# A two-helix minibinder against a Bacillus Rpn family protein

Let's begin with the surface we are covering. It belongs to an Rpn family recombination-promoting nuclease/putative transposase from the Bacillus cereus group, and it is mostly helical: an aromatic patch, an alanine-rich stretch and a hydrophobic patch, with charged residues around them. Our binder has 65 residues.

Here is the target: WEDILARWLLLFPAYEDEKLTTILEGIAMEKDPVLKKAIEDWERLSSDKDFLRLYEAREKAIKDRISEIETAEEKAAEKAAKEASIATKIEMIHNLIKVGVPIEKIAEATELSVEEVNEILKNKE

And the starting binder: SRKVKKYVLLAKVEILSRVARIALEVANELYKEGGDPKQIRKLLRSATKTIEQIIDLIEDFLESN

This is the structural model for those sequences.
């Protein structure tokens, strides 16, 4: 279980590792049959043989972006990334509301105001 | 281009990682309050699916080389 947590902590940017570890350990100590399936899904994802390769790919992408010279290609990539960010936030707002996440937490996750989250939810309806 | 795909990957992964973390945080808050185990399981499954999206995005990027 601890090795599983360590692998997943490598993928989370700028999160307090102690807090995530405490959350997952607290849930793992619960022997509720309903929670068992969720823990098994976490164990399955952590047993992916390519996990280190995925971490290294992400780290390389970050280092390459830091080193890149500003170009027209880089400006196009930044524009595409901004557009993808907005689309991903909209998708995640709809997903999180469906599973009952409080709107204040949805706003935190997407780095938007509660008013902006509400506007996005209103347009879908 | 590969540069565009890389920037898009990083933007999506950053948001999806935070989304997964928040779903786990909400699940833990419910757990501490003695909340409904079925609701907690739903939140944990949502976080799992989000992590699967992150894995799929990284794999697609690696295969597009």
């Amino acid at each position: 279980w601890e090795d599983i947590l360590a692998r997943w902590l490598l993928l989370f940017p700028a999160y307090e590792d102690e807090k995530l570890t405490t959350i997952l350990e607290g849930i793992a100590m619960e022997k509720d049959p309903v929670l068992k399936k969720a823990i098994e899904d976490w164990e399955r994802l952590s047993s992916d043989k390519d996990f280190l390769r995925l971490y290294e790919a992400r780290e390389k992408a970050i280092k390459d972006r830091i080193s890149e010279i500003e170009t027209a290609e880089e400006k196009a990539a930044e524009k595409a990334a901004k557009e993808a960010s907005i689309a991903t936030k909209i998708e995640m707002i709809h997903n999180l509301i469906k599973v009952g996440v409080p709107i204040e937490k949805i706003a935190e996750a997407t780095e938007l105001s509660v008013e902006e989250v509400n506007e996005i939810l209103k347009n879908k309806e | 281009s590969r540069k565009v795909k890389k920037y898009v990957l990083l933007a999506k992964v950053e948001i999806l990682s935070r989304v997964a973390r928040i779903a786990l945080e909400v699940a833990n808050e419910l757990y501490k309050e003695g909340g409904d185990p079925k609701q907690i399981r739903k939140l944990l499954r949502s976080a799992t699916k989000t992590i699967e999206q992150i894995i799929d995005l990284i794999e697609d990027f690696l295969e597009s080389n």

Every structure and outcome comes from a prediction, with no experiment to confirm it. Each mutant changes the working design, meaning the best binder so far.

## The aromatic patch and the long target helix

We start with p.Tyr7Asp/p.Glu14Gln, which, put simply, makes the predicted grip far weaker. Binder Tyr7 lies against target Arg65, Glu74, Ala77 and Glu78, and hydrogen-bonds to Glu68 and Glu74. Aspartate keeps only Ala77, and the binder shifts. Position 14 only grazes the target either way, so I suspect the exchange of a broad ring for a short acid among glutamates.

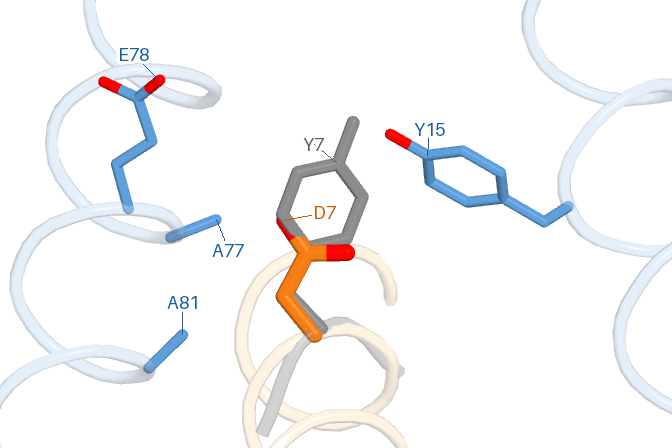
Here p.Tyr7Asp appears with target Tyr15, Ala77, Glu78 and Ala81, the old binder laid onto the new pose; old side chains are gray, new ones orange and target residues blue. Here and below, any dashes link polar atoms that lie close in one sampled model; only those that persist from model to model count as bonds in the text.

Computationally, p.Arg21Trp/p.Leu43Trp binds far less favorably than the working design. Binder Arg21 normally rests on target Tyr15, and binder Leu43 on target Val99. The tryptophans may be too bulky, but the mutant cannot be placed reliably enough to tell.

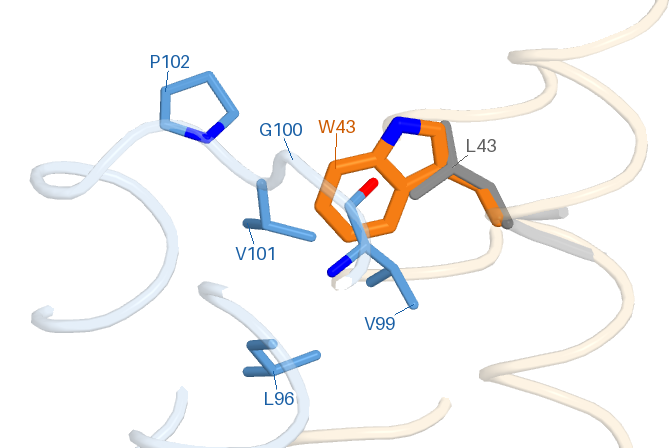
The p.Leu43Trp variant is laid onto the earlier pose, beside target Leu96, Val99 and Val101.

The binder bearing p.Tyr7Glu/p.Leu24Trp is predicted to engage less tightly. Again the pose shifts, and an acid at position 7 retains only target Ala77. Binder Trp24 trades leucine's contact with target Trp42 for Leu9, Phe12 and Pro13, hydrogen-bonding to the Leu9 backbone. That may partly offset the missing tyrosine.

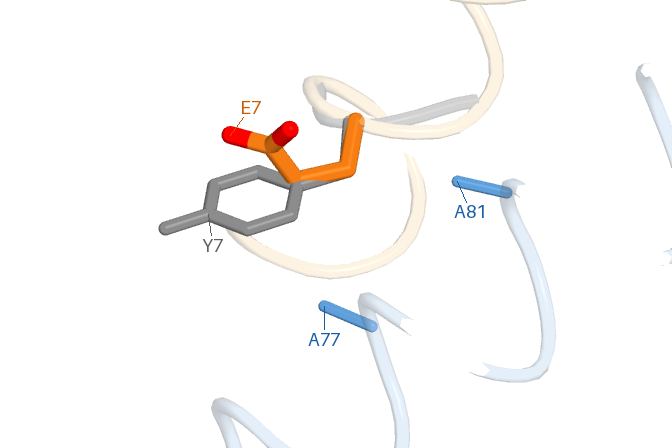
We see p.Tyr7Glu with target Ala77 and Ala81, the old binder laid onto the new pose.

When p.Arg18Gln/p.Ile51Arg is introduced, the modelled complex is weaker. Binder Arg18 forms a salt bridge with target Glu111 and a hydrogen bond to the Ala109 backbone; glutamine merely touches Ala109. On the second helix, Ile51 meets target Trp8, Phe12 and Trp42, whereas arginine loses Trp8 and brings charge into an aromatic patch. Either could cost us.

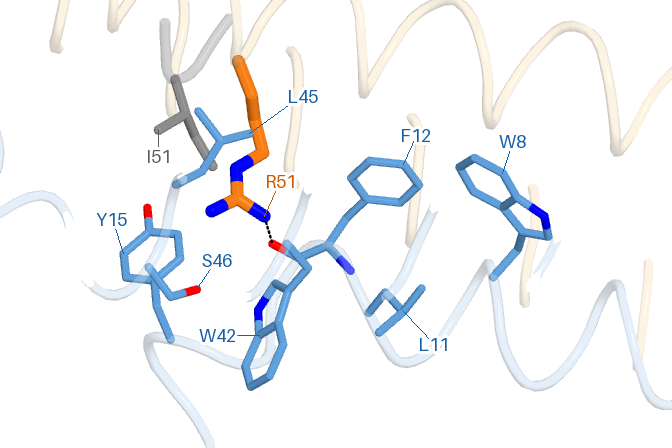
This is p.Ile51Arg with target Trp8, Phe12 and Trp42.

Put simply, p.Ser1Gly/p.Leu10Met leaves predicted binding about where it is. Binder Ser1 only brushes target Glu73, but Leu10 sits against target Ala61, Ile62 and Arg65. The pose shifts and neither new residue holds a steady contact, so those leucine contacts seem dispensable. We keep the starting design.

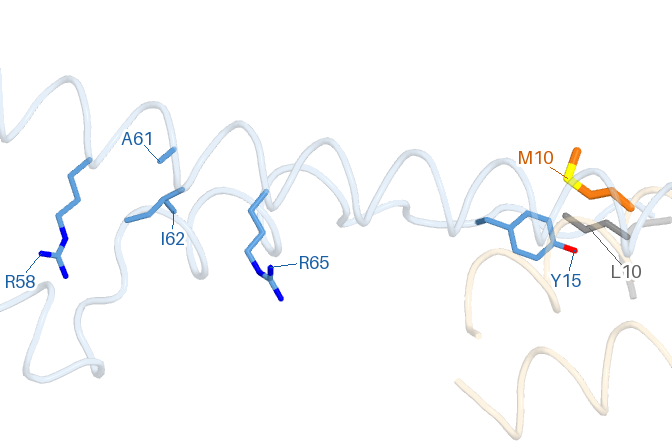
Here is p.Leu10Met with target Ala61, Ile62 and Arg65.

## Along the binder's first helix

Computationally, p.Ile15Val/p.Tyr31Ser binds more favorably and becomes our working design. Binder Val15, one carbon smaller than isoleucine, keeps target Ser85, Thr88 and Lys89. Binder Ser31 gives up the tyrosine's contacts with target Gly26 and Glu30. The contacts don't explain this gain, and we cannot credit either replacement alone.

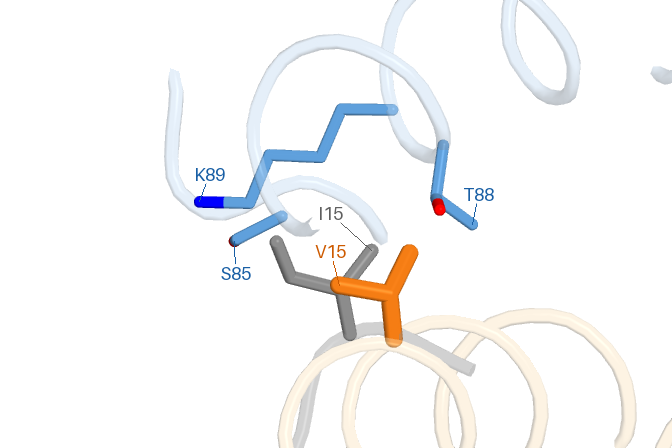
We see p.Ile15Val with target Ser85, Thr88 and Lys89.

The binder bearing p.Arg18Leu/p.Val19Ile is expected to engage far less tightly, and has no trustworthy pose. Leucine cannot supply arginine's salt bridge or side-chain hydrogen bond. Binder Val19 nestles against target Met92 and Leu96, where isoleucine's extra carbon might also cause crowding.

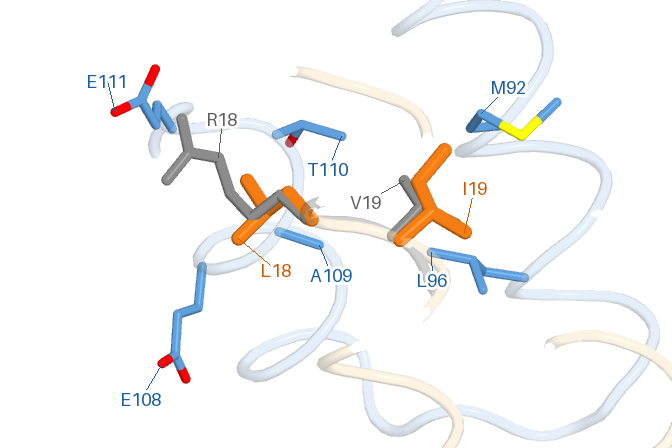
The p.Arg18Leu/p.Val19Ile variant is laid onto the earlier pose, with target Met92, Leu96, Ala109 and Glu111.

With p.Arg18Met/p.Glu25Asp, the predicted complex is far weaker, its arrangement again uncertain. Methionine offers length but no charge for target Glu111. Binder Glu25 sits near the like charge of target Glu108, and aspartate remains negative. The missing arginine is my likelier explanation.

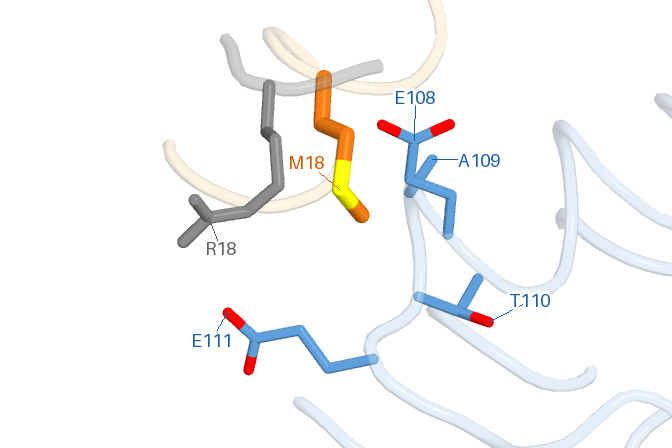
This is p.Arg18Met with target Glu108, Ala109, Thr110 and Glu111.

Put simply, p.Lys12Gln/p.Leu24Arg makes the binder stick far less tightly in the prediction. In the working design, Lys12 leans on target Ala84, while binder Leu24 just skims target Leu20 and Leu24. These modest contacts don't explain so large a loss, and there is no dependable pose to inspect.

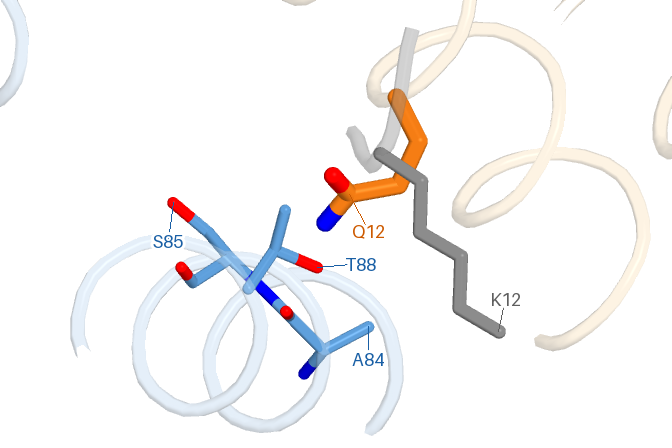
The p.Lys12Gln variant is laid onto the earlier pose, near target Ala84, Ser85 and Thr88.

Computationally, p.Arg18Lys/p.Val19Tyr binds far less favorably. Lysine preserves the charge, yet loses the salt bridge and hydrogen bond, scarcely reaching target Ala109 and Glu111. Binder Tyr19 keeps target Met92 and Leu96 and adds Thr110, but binder Ile22 loses target Lys105 and Glu108. Perhaps the ring wedges the helices apart, or lysine cannot replace arginine's broad, hydrogen-bonding tip.

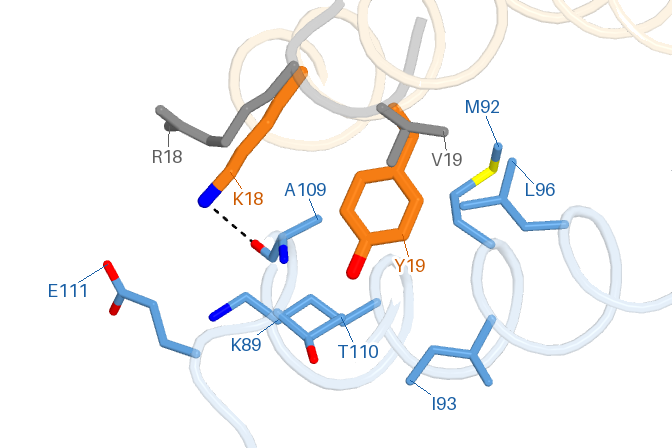
Here is p.Arg18Lys/p.Val19Tyr with target Met92, Leu96, Ala109, Thr110 and Glu111.

## The binder's amino terminus and charged positions

The binder bearing p.Ser1Phe/p.Tyr7Pro is predicted to engage far less tightly, with no convincing placement. In the working design, Ser1 hydrogen-bonds to target Glu73, which phenylalanine's side chain cannot do. Proline removes the ring that covers target Glu74, Ala77 and Glu78, and probably disturbs the binder's helix too.

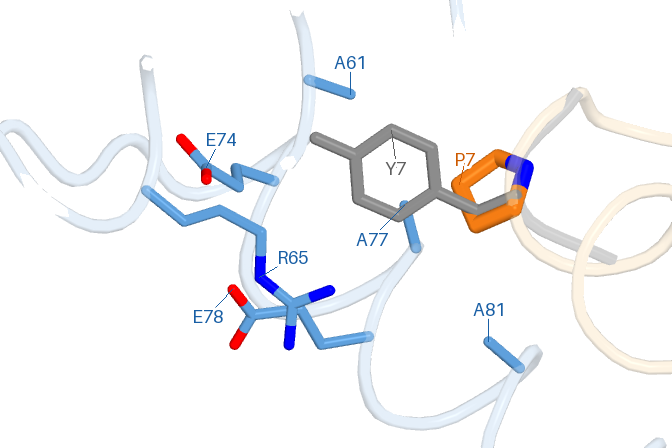
The p.Tyr7Pro variant is laid onto the earlier pose, with target Glu74, Ala77 and Glu78.

When p.Lys6Glu/p.Glu14Asp is introduced, the modelled complex is about as tight as before. Binder Lys6 has no stable partner by now; glutamate touches target Leu54. Position 14 stays negative beside target Glu111. As the pose shifts, binder Ile58 trades target Leu54 for Leu45, and binder Ile55 gains target Trp42. The changes seem to balance, and we leave this pair behind.

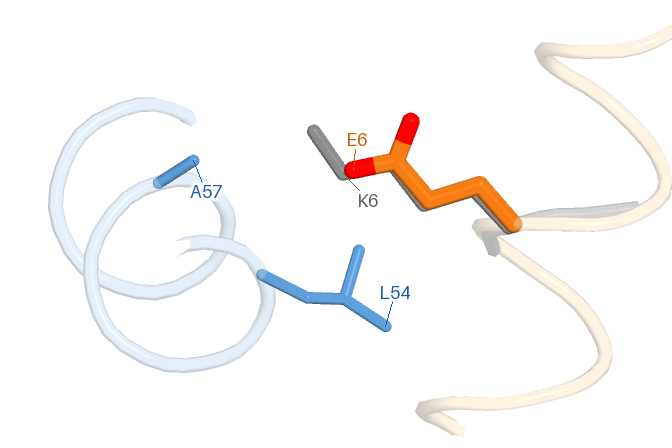
We see p.Lys6Glu with target Leu54 and Ala57.

Put simply, p.Arg18Glu/p.Leu24Glu makes predicted binding far weaker. An acid replaces the salt-bridge partner of target Glu111, and another replaces a leucine at the fringe of target Leu20 and Leu24. Repulsion at position 18 is plausible, though we have no reliable pose to check.

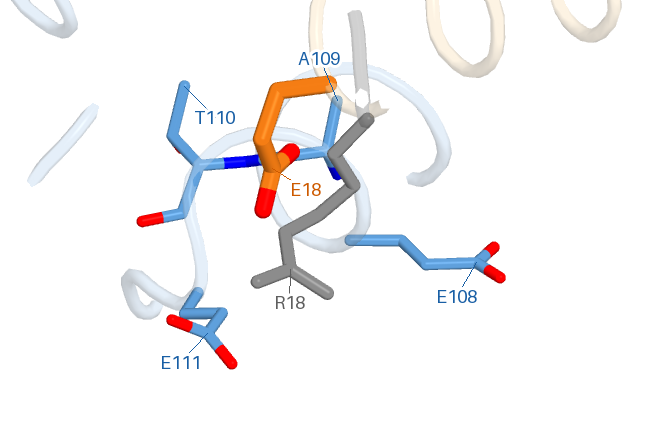
The p.Arg18Glu variant is laid onto the earlier pose, beside target Glu108, Ala109 and Glu111.

## The hydrophobic patch and the alanine-rich stretch

Computationally, p.Val26Tyr/p.Ser46Leu binds more favorably, and we carry both replacements forward. Binder Tyr26 keeps valine's contacts with target Pro102 and Lys105 and adds Val101. Where serine touches only target Val99, binder Leu46 also reaches Asn95 and Leu96. Binder Gln39 gains a hydrogen bond to the target's Gly100 backbone. Together, the larger side chains probably bury more of this patch.

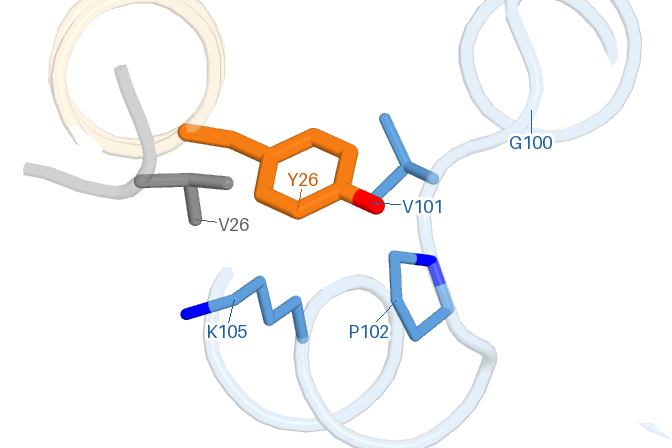
This is p.Val26Tyr with target Gly100, Val101, Pro102 and Lys105.

The binder bearing p.Ala11Gly/p.Gln39Glu is expected to engage far less tightly. Binder Ala11 fits against target Ala81; glycine hardly touches it and tends to loosen helices. Glutamate lacks the amide donor of binder Gln39, and the hydrogen bonds to the backbone of target Val99 and Gly100 disappear. Binder Tyr7 also loses its bond to target Glu74. Both replacements may contribute.

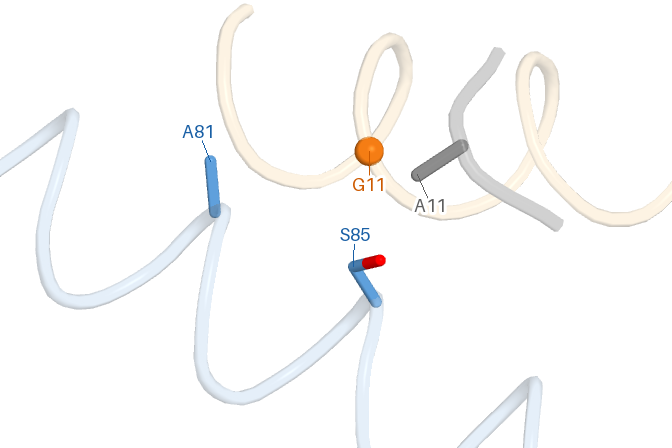
Here is p.Ala11Gly with target Ala81 and Ser85.

When p.Ala11Ser/p.Lys12Glu is introduced, the predicted complex is weaker. Binder Ser11 still touches target Ala81 and adds a hydrogen bond to its backbone, while binder Glu12 keeps target Ala84. New contacts even appear elsewhere, so the contacts alone don't account for the loss. A buried hydroxyl or the reversed charge might.

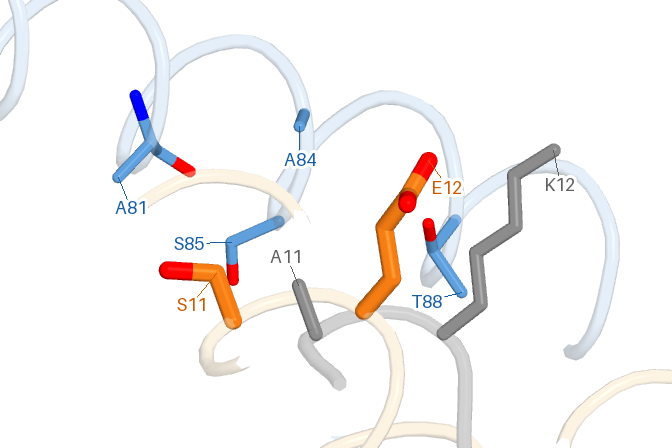
We see p.Ala11Ser/p.Lys12Glu with target Ala81, Ala84, Ser85 and Thr88.

## What this target wants

Our best design carries p.Ile15Val/p.Val26Tyr/p.Tyr31Ser/p.Ser46Leu. It has a confidently modelled interface and is predicted to bind far better than the start.

Its sequence is: SRKVKKYVLLAKVEVLSRVARIALEYANELSKEGGDPKQIRKLLRLATKTIEQIIDLIEDFLESN

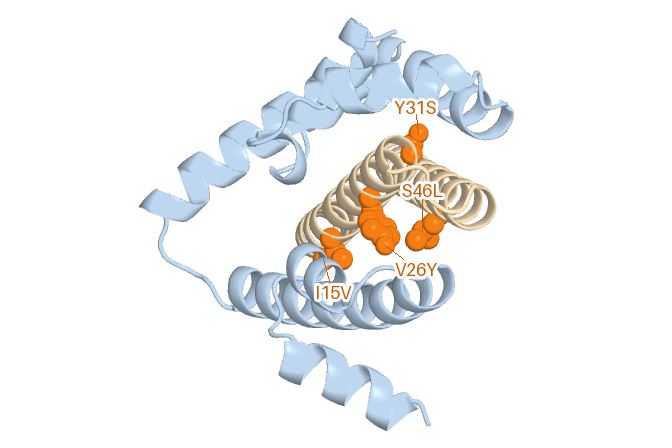
The whole final complex shows the target in pale blue, the binder in pale orange and the side chains changed from the start as orange spheres.

Replacements always come in pairs here, so lessons about single positions are inferences. Most consistently, the predictions favor binder Arg18 facing target Glu111, and binder Tyr7 spread over target Glu74, Ala77 and Glu78. Every mutant that replaces either fares worse.

Along the binder's first helix, they favor compact nonpolar side chains, Ala11, Val15 and Val19, along with Lys12. Around target residues 95 to 105, they favor the fuller coverage of binder Tyr26 and Leu46, with Gln39 donating hydrogen bonds to the backbone. Hydrophobic binder Leu43 and Ile51 also look worth keeping, while positions 6, 10 and 31 appear more forgiving.

What the predictions suggest avoiding in the binder is an acid or proline at 7, anything but arginine at 18, glycine or serine at 11, extra bulk at 19, tryptophans at 21 and 43 together, and charge at 24, 39 or 51.